Designing a minibinder against a Pam3 gp18 domain

An exposed strand edge flanked by nonpolar and acidic side chains poses a mixed chemical problem. A binder has to satisfy backbone hydrogen bonds and cover greasy surface, while accommodating carboxylates that are costly to strip of water. Here that site belongs to a cyanophage baseplate Pam3 plug gp18 domain-containing protein from Bacillota.

Target sequence: MKNEYIPIDKELCPYEFSIQIGVELFRIEVLYNDVGDFFSVSLYREEEALVLGEKLVYGVPLFADMYTQAFPAPTIVPLDESGEENTVTYDNLGDSVFLVVDNQ

Starting minibinder, 77 residues: NPNRPPPTMESIALAIAAFRRKAEELGLSKRELIARLAERARRYRGRPELARLYIEAEDGNIWAFYVRDGRLVIERQ

All structures and binding effects here are computed estimates, untested by experiment.

The binder's third strand pairs with the target backbone at Pro14 and Glu16. Its first helix lies across target Pro7, Phe17 and Ile19, and its second meets target Asp9, Glu11 and Leu12. Mutations are always in the binder, and each candidate is made from and compared with the reference, the best design so far.

1. Ile12 to Val with Ile74 to Gly is computed to be unfavorable. In the first helix, valine covers the same target residues as isoleucine: Pro7, Phe17 and Ile19. In the third strand, glycine keeps the backbone hydrogen bond to target Glu16 but gives up contact with Tyr15. Losing that side chain and loosening the strand may outweigh the new contacts that other binder residues make with target Phe17.

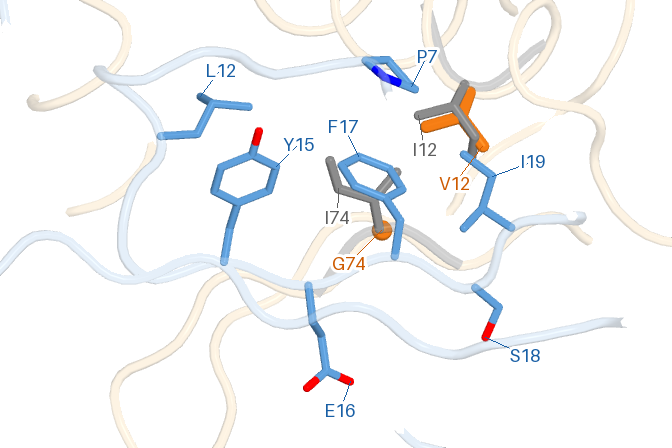
Ile12 to Val and Ile74 to Gly, with old side chains in gray, new ones in orange, and target residues including Pro7, Tyr15 and Phe17 in blue. Each close-up shows one of several predicted models, with close polar atoms joined by dashes; the description keeps to bonds found in a majority of the models.

2. With Ile12 to Val and Ile16 to Met, computed binding goes up. Position 12 again keeps its partners. One helical turn along, Ile16 touches target Pro7, Asp9 and Leu12, whereas methionine reaches Pro7, Ile8, Tyr15 and Phe17. A flexible, unbranched chain plausibly fits these aromatic rings better, although its effect is not isolated. Both mutations enter the reference.

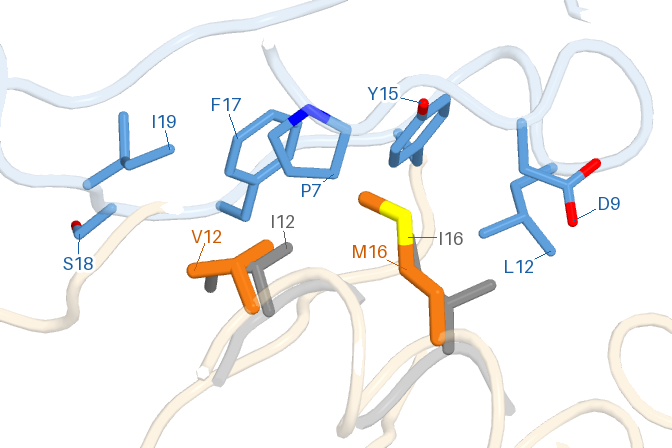
Ile16 to Met and Ile12 to Val beside target Pro7, Tyr15, Phe17 and Ile19.

3. Ala13 to Ser with Arg68 to Leu leaves computed binding about the same, and the reference stays. Either small residue at position 13 in the first helix only grazes target Pro7. Leucine removes the second strand's salt bridge to target Glu16, suggesting that this ion pair contributes little.

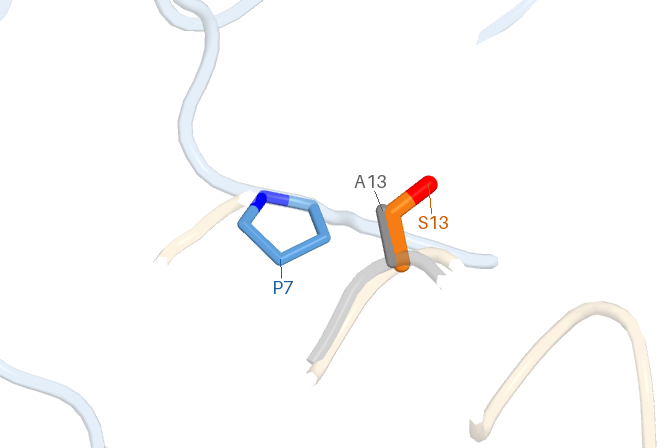
Ala13 to Ser near target Pro7.

4. The calculation disfavors Lys30 to Leu with Arg71 to Gln. In the second helix, leucine still touches target Glu11 and Leu12 but cannot form lysine's salt bridges to Asp9 and Glu11, which binder Arg20 takes up. In the third strand, glutamine replaces the salt bridge to target Glu29 with hydrogen bonds to Glu16 and Glu29. Poorer pairing with the acids at either site could account for the result.

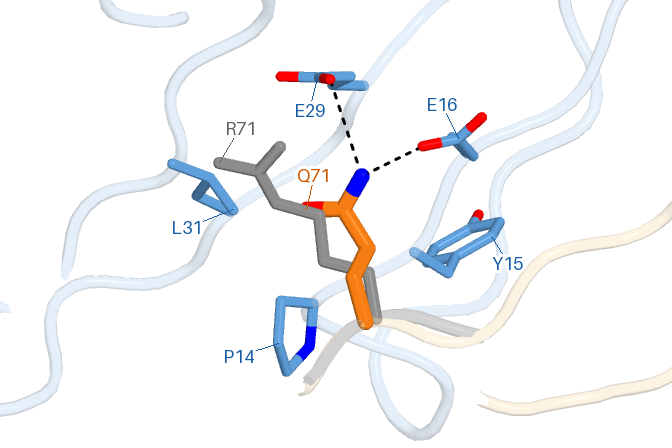
Arg71 to Gln among target Pro14, Tyr15, Glu16 and Glu29.

5. Lys30 to Ser and Leu72 to Glu make the modelled interaction much weaker. Serine loses both salt bridges and hardly reaches target Glu11 and Leu12. Glutamate preserves the third strand's backbone pairing and its contact with target Tyr15, but leaves Leu12. The likely cost is uncovering that leucine while bringing negative charge to an acidic region.

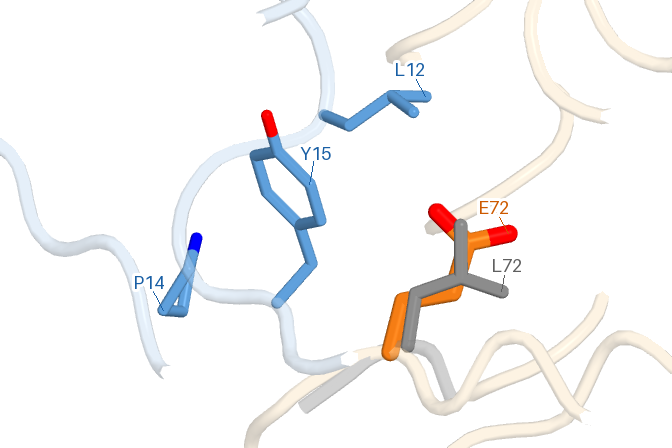
Leu72 to Glu beside target Leu12, Pro14 and Tyr15.

6. Met16 to Arg with Arg31 to Met is strongly disfavored by the calculation. In the reference, Met16 sits against target Pro7, Ile8, Tyr15 and Phe17, and Arg31 in the second helix hydrogen-bonds to target Tyr90. The candidate cannot be placed reliably, so its contacts are unknown. Forcing a charge into a nonpolar patch is one possible cause, and removing the hydrogen-bond donor is another.

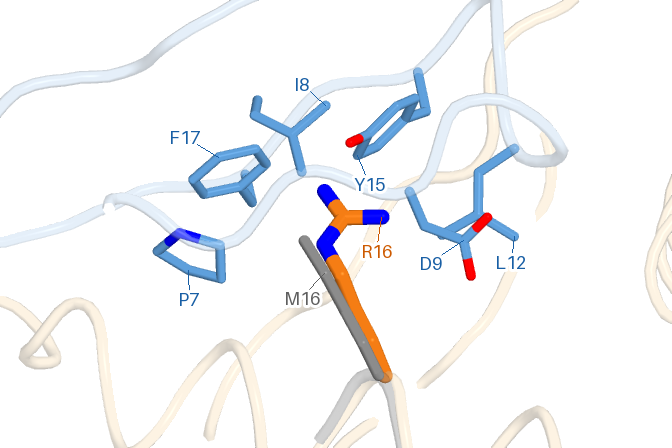
Met16 to Arg, overlaid on the reference pose, with target Pro7, Ile8, Tyr15 and Phe17.

7. Arg45 to Ala with Asn61 to Leu is computed to be favorable, and both are carried forward. Neither position 45, in a loop, nor position 61, in the second strand, makes lasting contact with the target before or after. Binder Pro7 gains a contact with target Ser18, but the mutated residues offer no direct explanation.

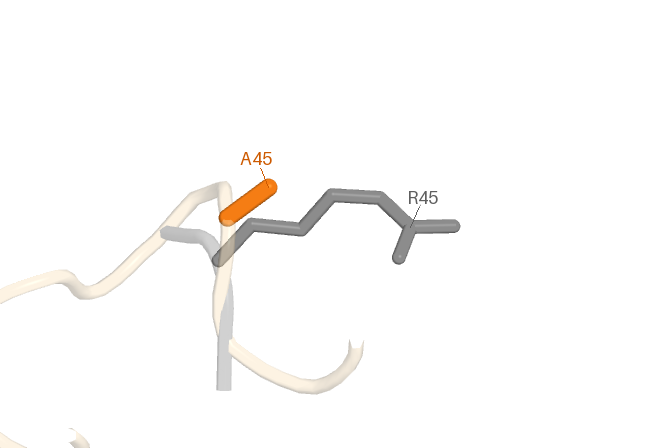
Arg45 to Ala, with no target residue close enough to show.

8. Computed binding goes down with Val12 to Ile and Ala45 to Pro. Isoleucine meets target Pro7, Phe17 and Ile19 just as valine does, and position 45 stays off the interface. The contacts do not explain the decline, though extra bulk or a constrained loop could contribute.

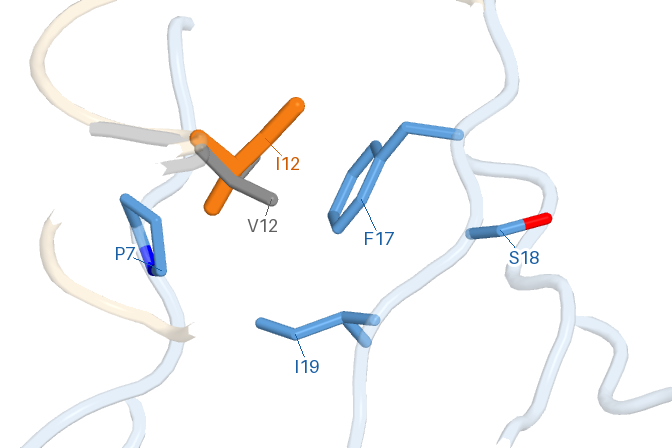
Val12 to Ile beside target Pro7, Phe17, Ser18 and Ile19.

9. Met16 to Gln with Arg43 to Glu is roughly neutral in the calculation, and neither is retained. Glutamine gives up target Ile8 and Phe17, but touches Leu12 and hydrogen-bonds to Tyr15 and the Pro7 backbone. Similar to methionine in shape, it may repay lost nonpolar contact with polar bonds. Position 43, in the second helix, has no stable target partner either way.

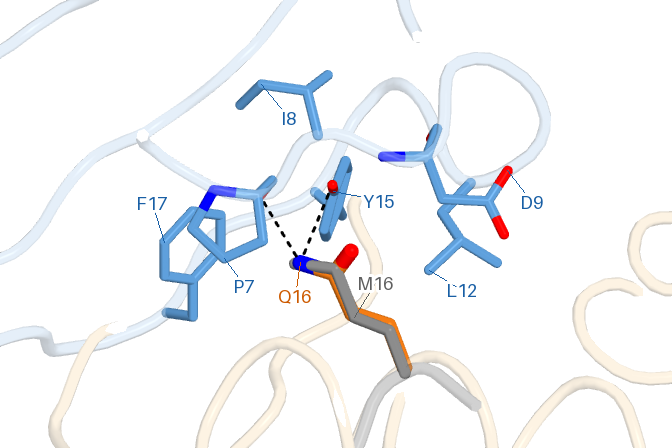
Met16 to Gln among target Pro7, Leu12, Tyr15 and Phe17.

10. After Phe19 to Ile and Leu72 to Ile, the modelled interaction gets weaker. Position 72 keeps its partners, but the smaller residue at 19 in the first helix no longer reaches target Leu12. Binder Arg31 also loses its hydrogen bond to target Tyr90. Reduced cover of Leu12 is a reasonable explanation, though altered branching at 72 may matter too.

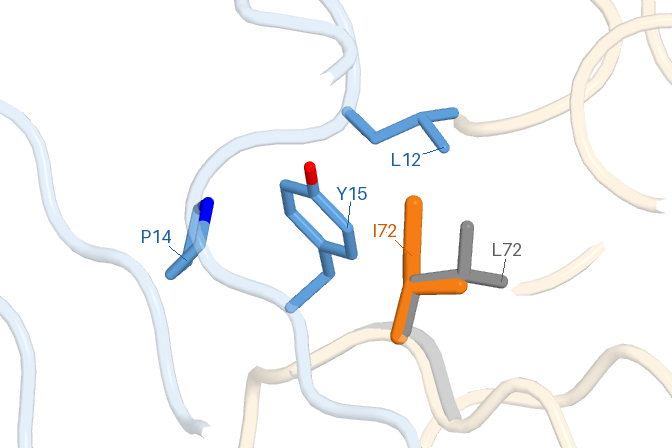
Leu72 to Ile beside target Leu12, Pro14 and Tyr15.

11. Arg71 to Trp with Ile74 to Trp is computed to be highly unfavorable. Both rings find additional target partners: Tyr15, Val30 and Leu31 for position 71, and Leu12 and Phe17 for position 74. However, the salt bridge to target Glu29 disappears, and binder Met9 loses target Val101. Touching more residues apparently cannot make up for a lost ion pair or a crowded strand.

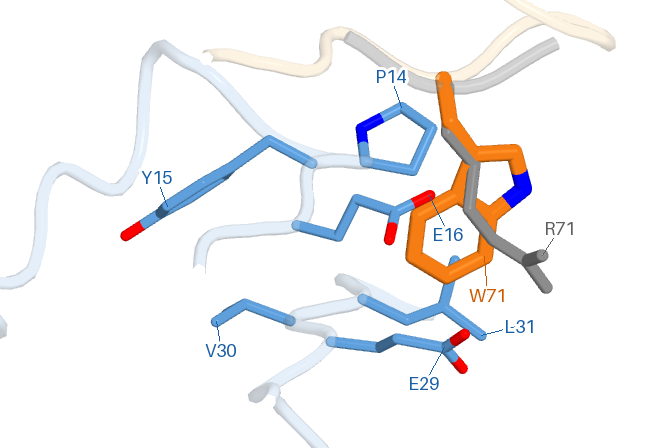
Arg71 to Trp among target Pro14, Tyr15, Glu29, Val30 and Leu31.

12. Met9 to Lys and Ala13 to Leu send computed binding sharply down. Met9, in the first helix, nestles among target Glu4, Ile6, Pro7, Ile19 and Val101. Lysine gains a salt bridge to Glu4 but loses Val101, while Leu13 presses on target Pro7, which alanine only brushes. Partly burying a charge, wedging the helix away, or both could be responsible.

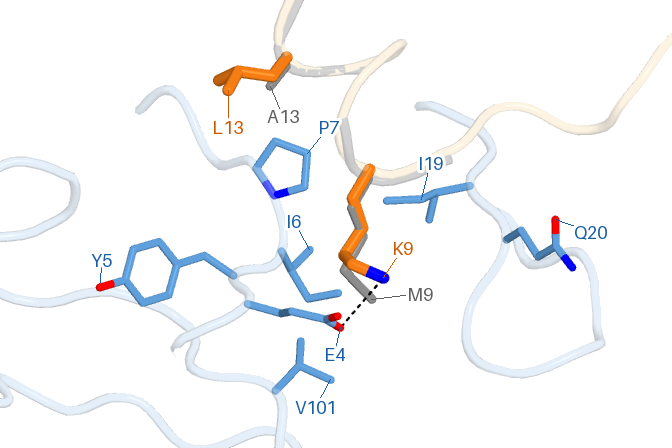
Met9 to Lys and Ala13 to Leu near target Glu4, Ile6, Pro7, Ile19 and Val101.

13. Pro6 to Gly with Arg68 to Phe makes little difference to computed binding, so the reference stands. In the binder's opening loop, proline's contact with target Gln20 becomes a hydrogen bond from the glycine backbone. Phenylalanine abandons target Glu16, a second indication that the Arg68 salt bridge is dispensable.

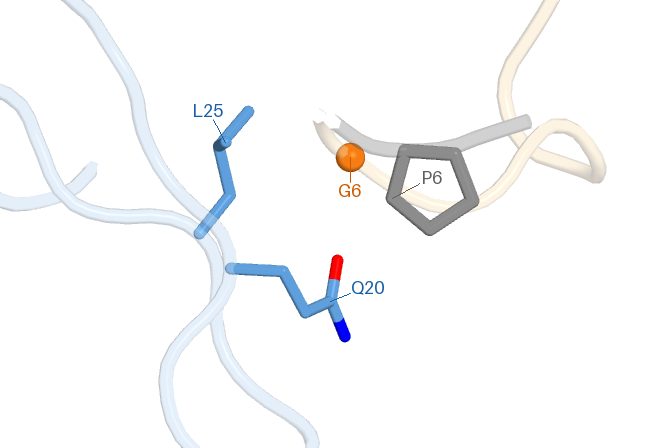
Pro6 to Gly near target Gln20 and Leu25.

14. Arg36 to Glu with Arg43 to Glu is favored by the calculation and becomes the reference. Both positions lie in the second helix, and neither engages the target steadily in either form, so contacts give no explanation. The glutamates might improve charge balance within this arginine-rich helix.

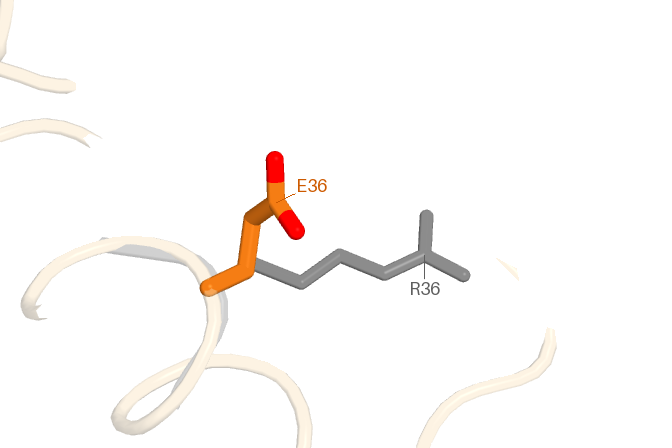
Arg36 to Glu, with no target residue near enough to draw.

15. With Val12 to Thr and Lys30 to Gln, the modelled interaction is essentially unchanged, and neither is kept. Threonine retains target Pro7 and Phe17 but loses Ile19. Glutamine still touches target Leu12 and hydrogen-bonds to Asp9 and Glu11, while binder Arg20 supplies salt bridges to both. Position 30 therefore seems able to do without a charge if it remains a good polar partner.

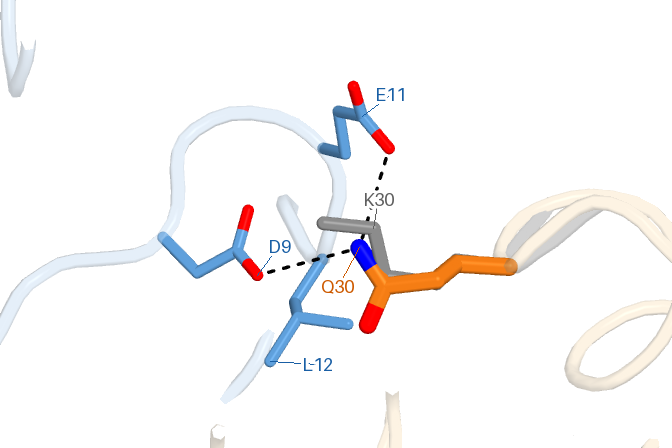
Lys30 to Gln beside target Asp9, Glu11 and Leu12.

16. The calculation strongly disfavors Thr8 to Val with Arg71 to Leu. Valine, just before the first helix, makes fuller contact with target Ile19, while leucine lies against target Glu29 without pairing its charge. Binder Ile74 gains a backbone hydrogen bond to target Ser18, but the opening loop releases Ser18 and Gln20. The lost salt bridge and lost loop contacts are both plausible costs.

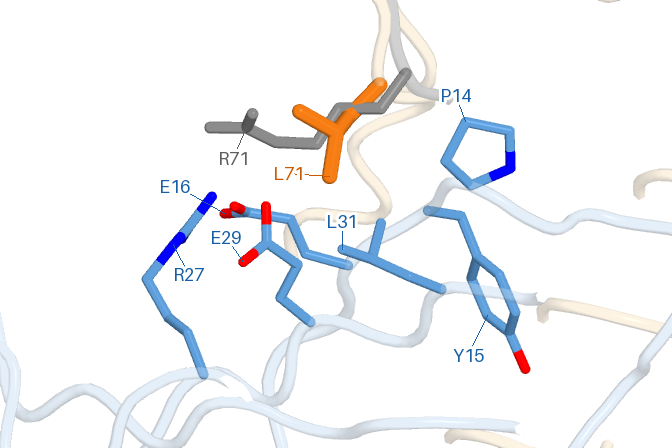
Arg71 to Leu among target Pro14, Tyr15 and Glu29.

17. Met16 to Ile with Lys30 to Tyr lowers computed binding. Isoleucine returns to target Pro7, Asp9 and Leu12, leaving Ile8, Tyr15 and Phe17. Tyrosine hydrogen-bonds to target Asp9 but offers Glu11 no polar bond, and binder Arg31 loses target Tyr90. Poorer cover of the aromatic rings and poorer pairing with the acids may both contribute.

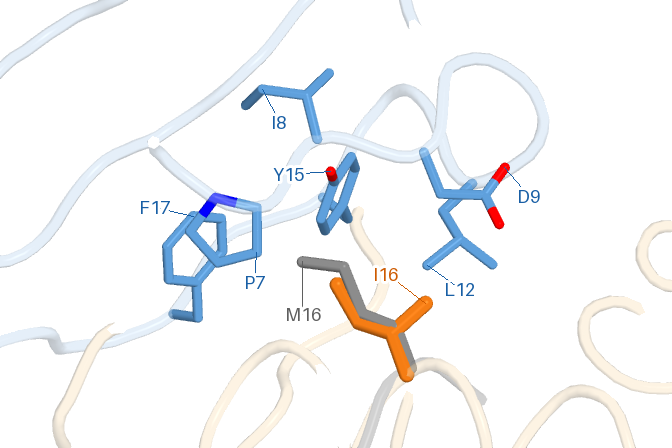
Met16 to Ile among target Pro7, Asp9, Leu12, Tyr15 and Phe17.

The best design overall is candidate 14, whose predicted binding is far better than that of the starting design. It carries Ile12 to Val, Ile16 to Met, Arg36 to Glu, Arg43 to Glu, Arg45 to Ala and Asn61 to Leu, and its interface is modelled with confidence.

Final sequence: NPNRPPPTMESVALAMAAFRRKAEELGLSKRELIAELAERAREYAGRPELARLYIEAEDGLIWAFYVRDGRLVIERQ

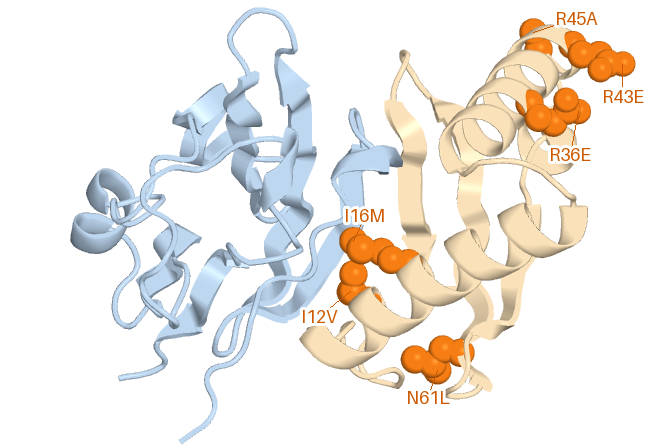
The final complex, with the target in pale blue, the binder in pale orange and side chains that differ from the start as orange spheres.

Because mutations come in pairs, preferences at single positions remain inferences. The predictions favor a binder that pairs its backbone with target Pro14 and Glu16 through Leu72 and Ile74, and with target Gln20 through its own Pro7. Along the first helix they favor methionine at 9, small residues at 12 and 13, and a long, unbranched, uncharged chain at 16, either methionine or glutamine. Binder Phe19, Ile34 and Leu72 supply nonpolar cover for target Leu12.

At the acidic margins, the predictions favor arginine at 71 for target Glu29, and lysine or glutamine at 30 for target Asp9 and Glu11, whereas binder Arg68 appears replaceable. Positions away from the interface deserve attention too, since two computed gains involve replacing arginines there. The changes to avoid, by these predictions, are charges at 9, 16 or 72, nonpolar replacements at 30 or 71, and extremes of size at 74.